Student: The target is the polar-differentiation response regulator DivK: MIENKLVIAVVDDDSRLLESMEDLLESTGYMARCFSSPVSLLTRGLGGIDLVITDIGMPDINGFELREIVQEVRPDIPVFLITGRHEIADQERAQGITGFFRKPFDGQALLAAIGEALHKRRMEGGHEN

The starting minibinder is: SRARMKFSIQEKIAAYLIKMNRIRLKIREAQGSNKMVKKYKKELKEAHDAYMFYVNLLEALFP

This is the structural model for those sequences.
């Protein structure tokens, strides 16, 4: 069975970042779905999404809270956190999280991490027959 | 309209997901009070039931 492109949701209230991320991801062969807020992602629903990248410092629902919600509903998909903030509390809370990146981030490092996470997901859960 | 109905159901689903997560936080913060934990676990069950209702409704009406 031939799979469609893997779908990566990107959540950030900065539209220029969303455009840059969409360009990067789609040039690599992913399908990007961009959301300006966690509420818009949750309203769209998590069906058909293979990985989430979310900014931490969003109003009302921050990226850590969004990660918790995604992990409850879709524990099979990885959630990456990105931040422009240098708060020590965020760094400590992110300790042990493999998908944690600071802005500005290395696009090639991000893509490598996405590829590894999606490969691990396929090997652990797989899409069963 | 059908589109407005679908969106309204999707908004309910999102709202209950957020509500459940915040009740889970209250449970974690209340671990020193058995009565509060029991109260919040009941609220969590009710929110989860509502969430499942709207998820099933969305699937039934918009497969």
């Amino acid at each position: 069975m031939i799979e469609n492109k893997l779908v990566i949701a990107v959540v950030d209230d900065d539209s220029r970042l969303l455009e840059s991320m969409e360009d990067l991801l789609e040039s690599t062969g992913y399908m990007a779905r961009c959301f300006s807020s966690p509420v818009s992602l949750l309203t769209r629903g998590l069906g058909g999404i293979d990985l989430v990248i979310t900014d931490i410092g969003m109003p009302d629902i921050n990226g850590f809270e969004l990660r918790e919600i995604v992990q409850e509903v879709r524990p099979d998909i990885p959630v990456f956190l990105i931040t422009g903030r240098h708060e020590i509390a965020d760094q400590e809370r992110a300790q042990g999280i493999t998908g944690f990146f600071r802005k500005p981030f290395d696009g090639q490092a991000l893509l490598a991490a996405i590829g590894e996470a999606l490969h691990k997901r396929r090997m652990e859960g797989g899409h069963e027959n | 309209s059908r589109a407005r109905m679908k969106f309204s159901i999707q908004e309910k689903i999102a709202a209950y997901l957020i509500k459940m997560n915040r009740i889970r936080l209250k449970i974690r913060e209340a671990q020193g009070s058995n009565k509060m934990v029991k109260k919040y676990k009941k609220e969590l069950k009710e929110a989860h039931d509502a969430y499942m209702f709207y998820v099933n409704l969305l699937e039934a009406l918009f497969p």

All structures and outcomes here are computed predictions, with no binding measurements behind them. What happens with lysines in place of the binder's Arg24 and Leu25?

Tutor: The model finds this variant more likely to bind, and it becomes the running best. The starting design has no reliable pose, whereas Lys24, on the binder's first helix, now forms a salt bridge with target Glu72. Lys25 makes no lasting contact, though neither substitution can be credited alone.

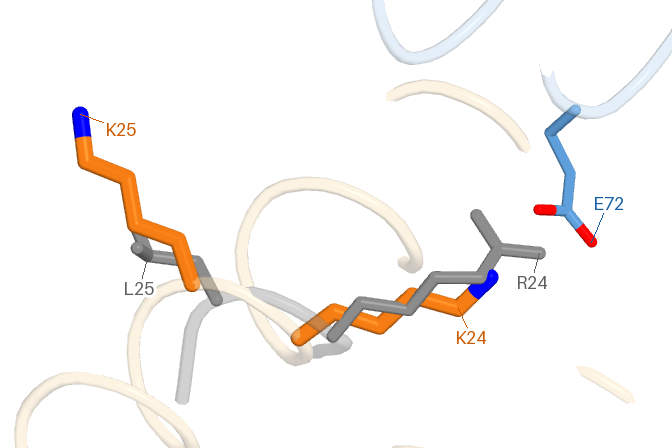
Lysines in place of Arg24 and Leu25 near Glu72, with old side chains gray, new ones orange and target residues blue. Only one of the repeated predictions is pictured each time, with dashes for its possible hydrogen bonds; the text goes by what most predictions agree on, which may be fewer bonds.

Student: What about asparagine in place of Gln10 and tyrosine in place of Leu17?

Tutor: Predicted binding is far less likely, and the pose becomes uncertain. Gln10 rests against target Thr43, and Leu17 against the target's hydrophobic Ile69 and Val73. Tyrosine may be too bulky there, or asparagine too short to reach Thr43.

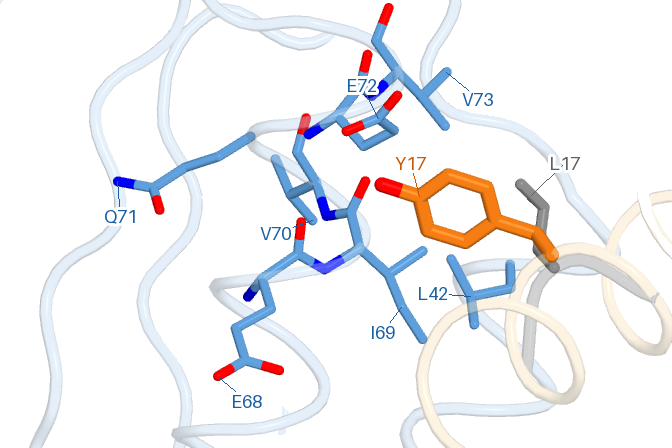
Tyrosine in place of Leu17, laid onto the earlier pose near target Ile69 and Val73.

Student: And histidine in place of Asn21?

Tutor: This is far more likely to bind, by the model, and is carried forward. Asn21 hydrogen-bonds to target Glu68 and touches Ile69. Histidine keeps both interactions and also lies against Glu65 and Glu68, so closer packing on this target helix probably helps.

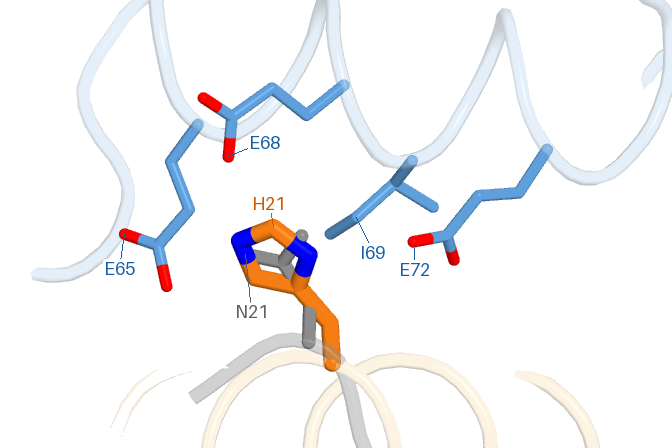
Histidine in place of Asn21, beside target Glu65, Glu68 and Ile69.

Student: How about asparagine in place of His21, with tyrosine in place of Arg22?

Tutor: The modelled chance of binding falls sharply, and no dependable pose emerges. Besides undoing the histidine gain, this removes an arginine that forms a salt bridge with target Glu65 and hydrogen-bonds to the backbone of Asp60. Uncharged tyrosine cannot replace that bridge.

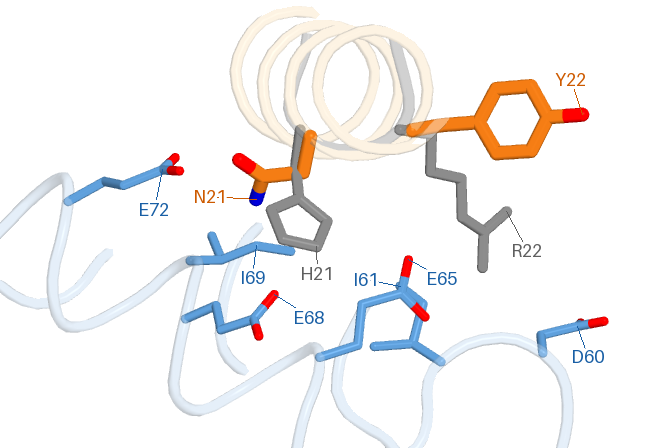
Asparagine and tyrosine in place of His21 and Arg22, laid onto the earlier pose near target Asp60, Glu65 and Glu68.

Student: What does histidine in place of Ala14 do?

Tutor: It makes binding much less likely, according to the model, which can no longer place the binder reliably. Alanine's methyl group sits against target Leu42 and Thr43, where a ring probably lacks room.

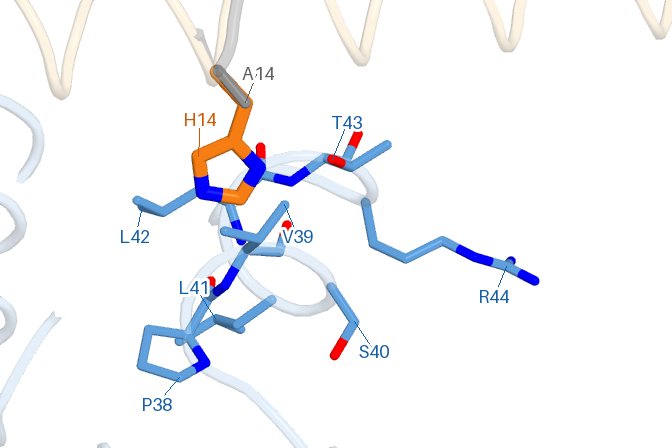
Histidine in place of Ala14, laid onto the earlier pose near target Leu42 and Thr43.

Student: And leucines in place of Phe7 and Glu11?

Tutor: Binding is predicted to be less likely. Both original residues lean on target Thr43. Leu11 still does, but Leu7 only grazes it, which suggests that the broad phenyl ring reaches it better.

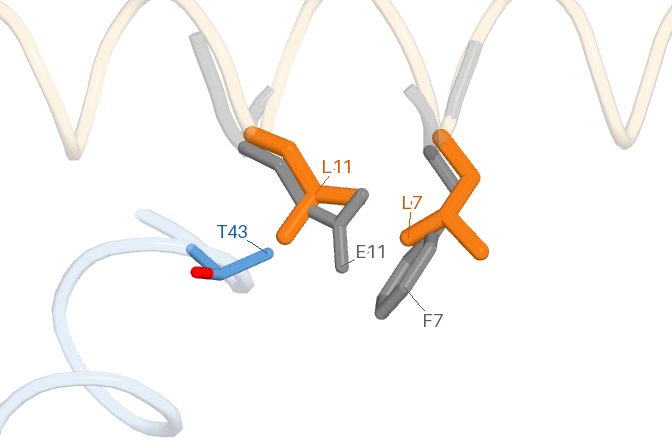
Leucines in place of Phe7 and Glu11, beside target Thr43.

Student: What about glycine in place of Ala14 and asparagine in place of Lys24?

Tutor: The model rates that far less likely to bind and settles on no pose. Glycine removes the methyl that meets target Leu42 and Thr43 and may loosen the helix, while asparagine lacks the charge to pair with Glu72. Either could be responsible.

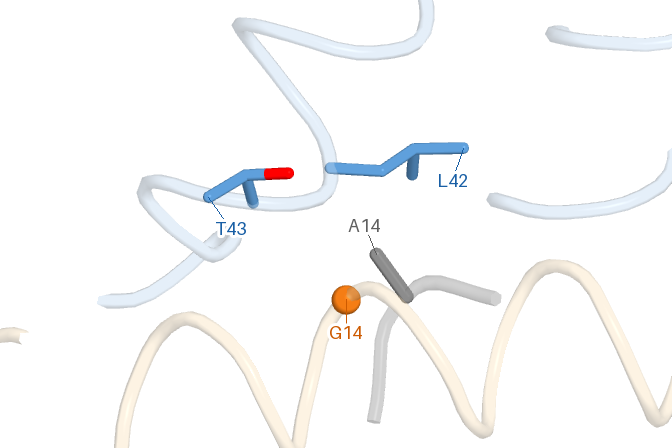
Glycine in place of Ala14, beside target Leu42 and Thr43.

Student: Histidine in place of Ile18, with isoleucine in place of Lys24?

Tutor: Here too, predicted binding is far less likely, with no trustworthy pose. Ile18 nestles against target Leu42 and Ile61, a hydrophobic patch that may suit polar histidine poorly. The variant also gives up the lysine that pairs with Glu72.

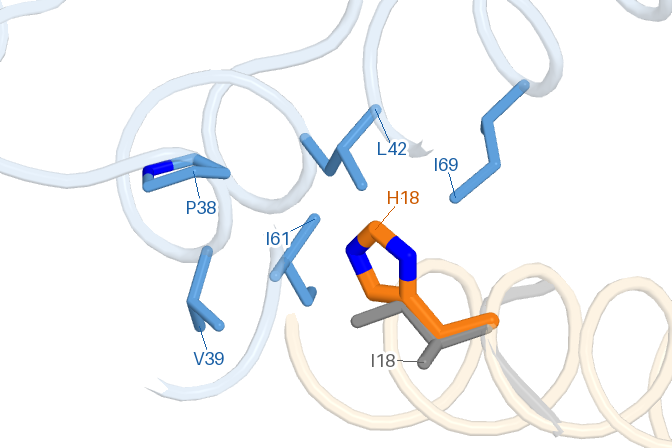
Histidine in place of Ile18, laid onto the earlier pose near target Leu42 and Ile61.

Student: How does glutamate in place of Met52 fare?

Tutor: It is about as likely to bind, by the model, so the running best keeps methionine. This position is on the binder's second helix, and neither side chain stays in contact with the target.

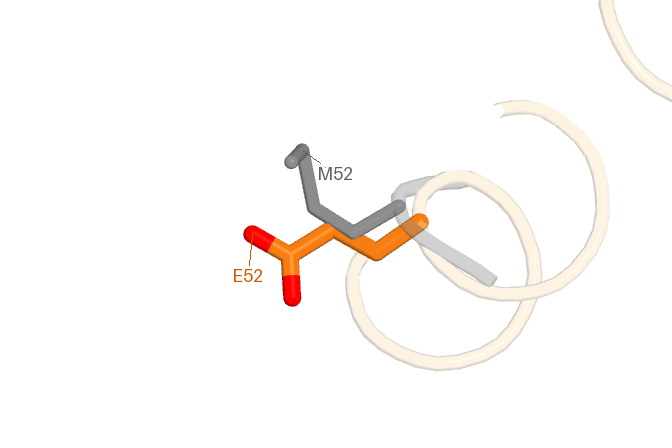
Glutamate in place of Met52, with no target residue close enough to draw.

Student: And glutamine in place of Glu11, with aspartate in place of Arg22?

Tutor: The predicted likelihood of binding drops steeply. Gln11 scarcely reaches target Thr43, and Asp22 loses arginine's links to target Asp60 and Glu65, acidic residues that plausibly repel it. Binder Lys25 picks up a salt bridge with Glu65, evidently without making up the loss.

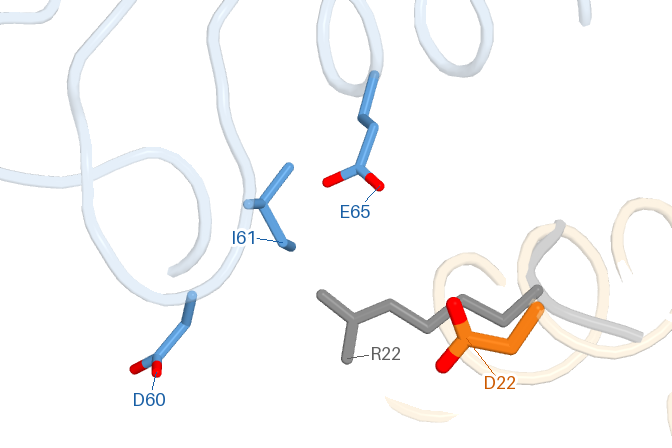
Aspartate in place of Arg22, near target Asp60, Ile61 and Glu65.

Student: What about tyrosine in place of His21?

Tutor: The model sees little change in the chance of binding, so histidine stays. Tyrosine covers the same target residues, Glu65, Glu68 and Ile69, but lacks the hydrogen bond. New salt bridges from binder Lys25 to Glu65 and binder Arg28 to Glu68 may compensate.

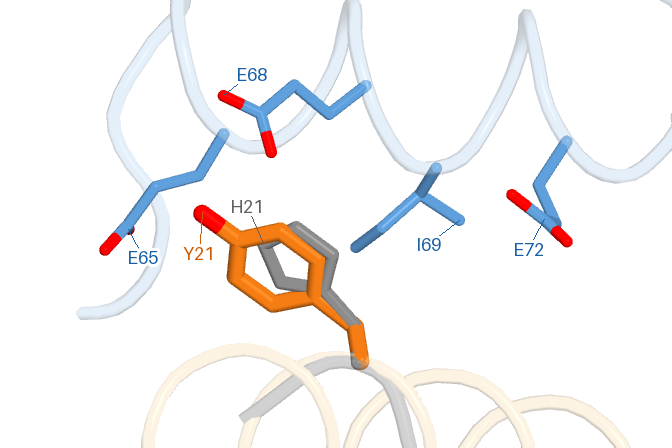
Tyrosine in place of His21, beside target Glu65, Glu68 and Ile69.

Student: How about threonine in place of Glu11 and methionine in place of Leu17?

Tutor: That variant is less likely to bind, by the model. Methionine meets target Ile69 and Val73 as leucine does, but Thr11 only brushes target Thr43. The cost could come from that thinner contact or from methionine's greater flexibility.

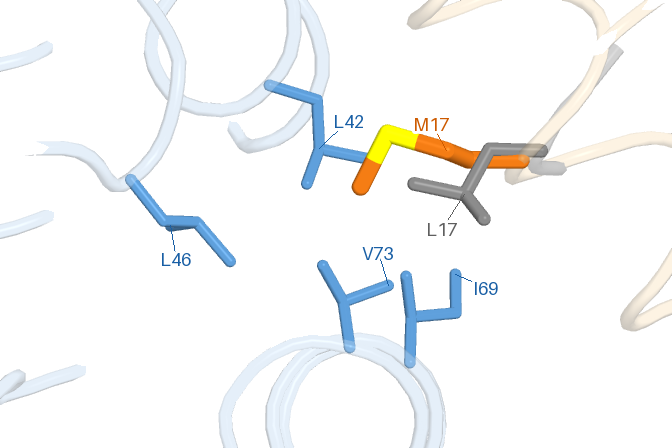
Methionine in place of Leu17, beside target Ile69 and Val73.

Student: And valine in place of His21, with leucine in place of Tyr54?

Tutor: Binding becomes more likely in the model, and both substitutions join the running best. Val21 fits against target Glu68 and Ile69, giving up the hydrogen bond and the Glu65 contact, while binder Arg28 gains a salt bridge with Glu68. That hydrogen bond therefore seems dispensable. Position 54, on the second helix, has no persistent target contact before or after, but may still contribute.

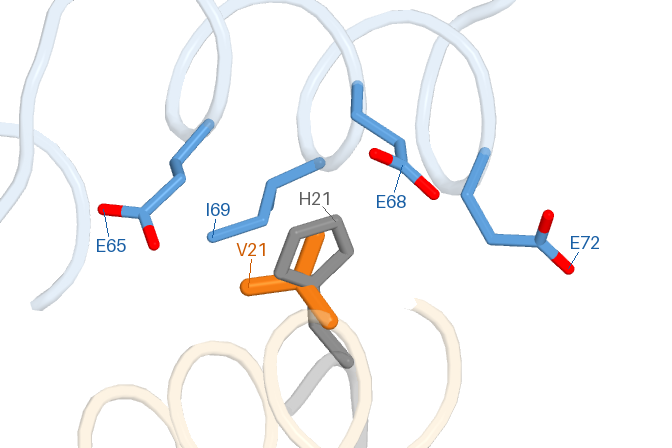
Valine in place of His21, near target Glu65, Glu68 and Ile69.

Student: What does alanine in place of Leu17 do?

Tutor: It leaves the design far less likely to bind in the prediction, and the pose shifts. Ala17 touches target Leu42 instead of Ile69 and Val73. Binder Ile13, Met20 and Val21 find new contacts, but Phe7 loses target Thr43, and Ala14 and Ile18 lose Leu42. Leucine's bulk apparently holds the helix in position.

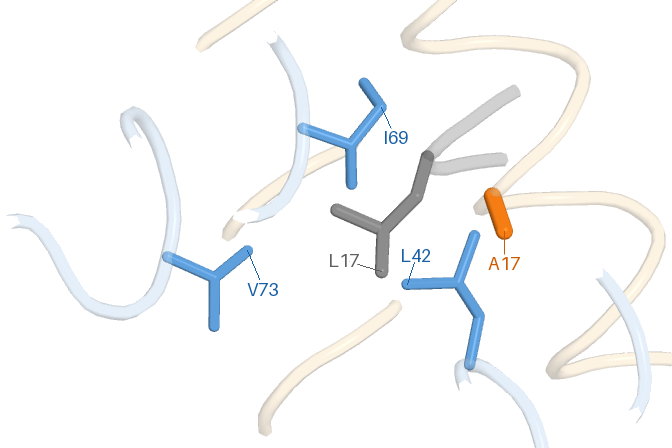
Alanine in place of Leu17, near target Leu42, Ile69 and Val73.

Student: Valine in place of Ala14, with tyrosine in place of Arg28?

Tutor: By the model, binding is much less likely. Val14 still touches target Leu42, but binder Ile18 no longer does, perhaps because the branched valine props it away. Tyr28 also forfeits the salt bridge with target Glu68, so both substitutions may matter.

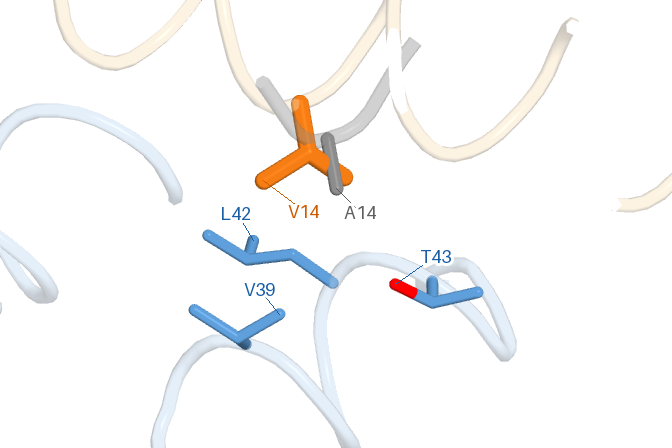
Valine in place of Ala14, near target Val39, Leu42 and Thr43.

Student: What about histidine in place of Phe7 and alanine in place of Val21?

Tutor: The computed chance of binding goes down. His7 hardly reaches target Thr43, and Ala21 keeps target Ile69 but loses Glu68. Each smaller side chain covers less surface, which probably explains the decline.

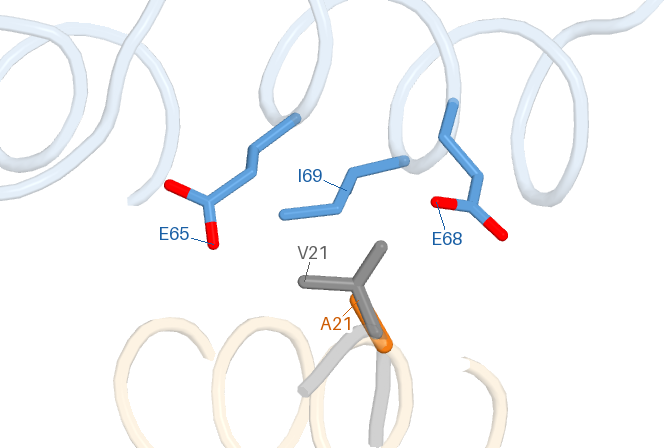
Alanine in place of Val21, near target Glu68 and Ile69.

Student: And arginine in place of Gln10, with glutamate in place of Lys24?

Tutor: The model judges this far less likely to bind. Arg10 keeps the contact with target Thr43, but Glu24 trades a salt bridge for a negative charge close to target Glu68 and Glu72. Repulsion is a plausible cause, though the two substitutions are not separated.

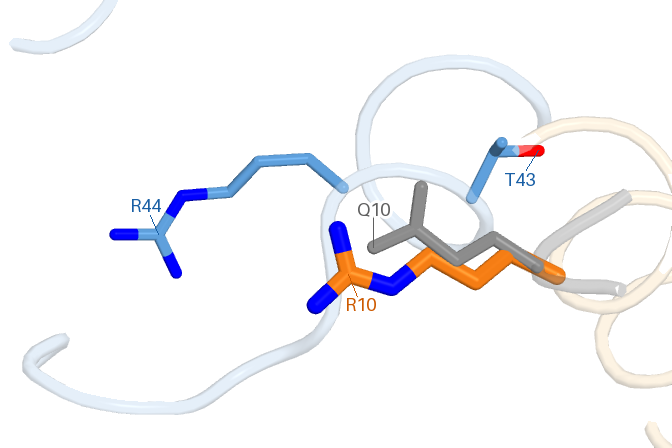
Arginine in place of Gln10, near target Thr43 and Arg44.

Student: How does histidine in place of Arg28 fare?

Tutor: It is predicted to be less likely to bind. Histidine, shorter and mostly uncharged, holds no contact with the target, which suggests that arginine's salt bridge with target Glu68 is useful.

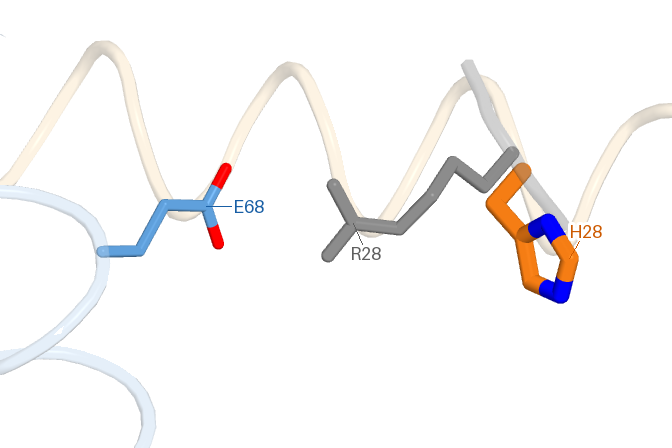
Histidine in place of Arg28, near target Glu68.

Student: Which design is best overall, and what does this target want?

Tutor: The best design is: SRARMKFSIQEKIAAYLIKMVRIKKKIREAQGSNKMVKKYKKELKEAHDAYMFLVNLLEALFP

It carries Val21, Lys24, Lys25 and Leu54 as substitutions. The model is confident of its interface and finds it far more likely to bind than the start.

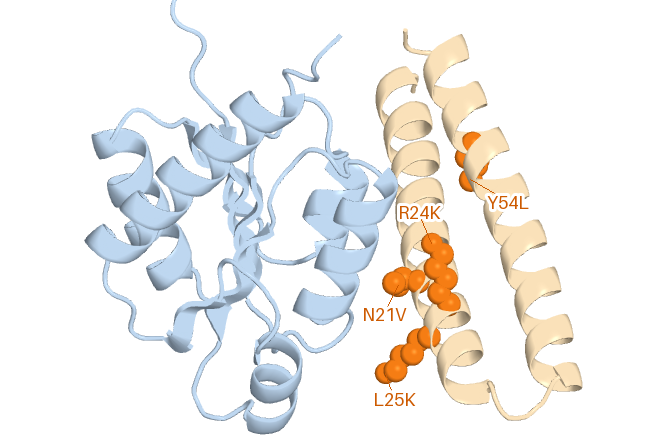
The final complex, with the target pale blue, the binder pale orange and side chains that differ from the start as orange spheres.

The predictions favor an interface carried by the binder's first helix, with a hydrophobic middle: Leu17 on target Ile69 and Val73, Ile18 on Leu42 and Ile61, and a small Ala14 beside Leu42. Position 21 does well with a side chain that packs against both Glu68 and Ile69, as valine, histidine and tyrosine do. At one end, binder Phe7 and Gln10 cover target Thr43. At the other, positively charged Arg22, Lys24 and Arg28 pair with target Glu65, Glu72 and Glu68, respectively. The predictions disfavor bulk at position 14, a tiny side chain at 17, and designs that remove or reverse those positive charges.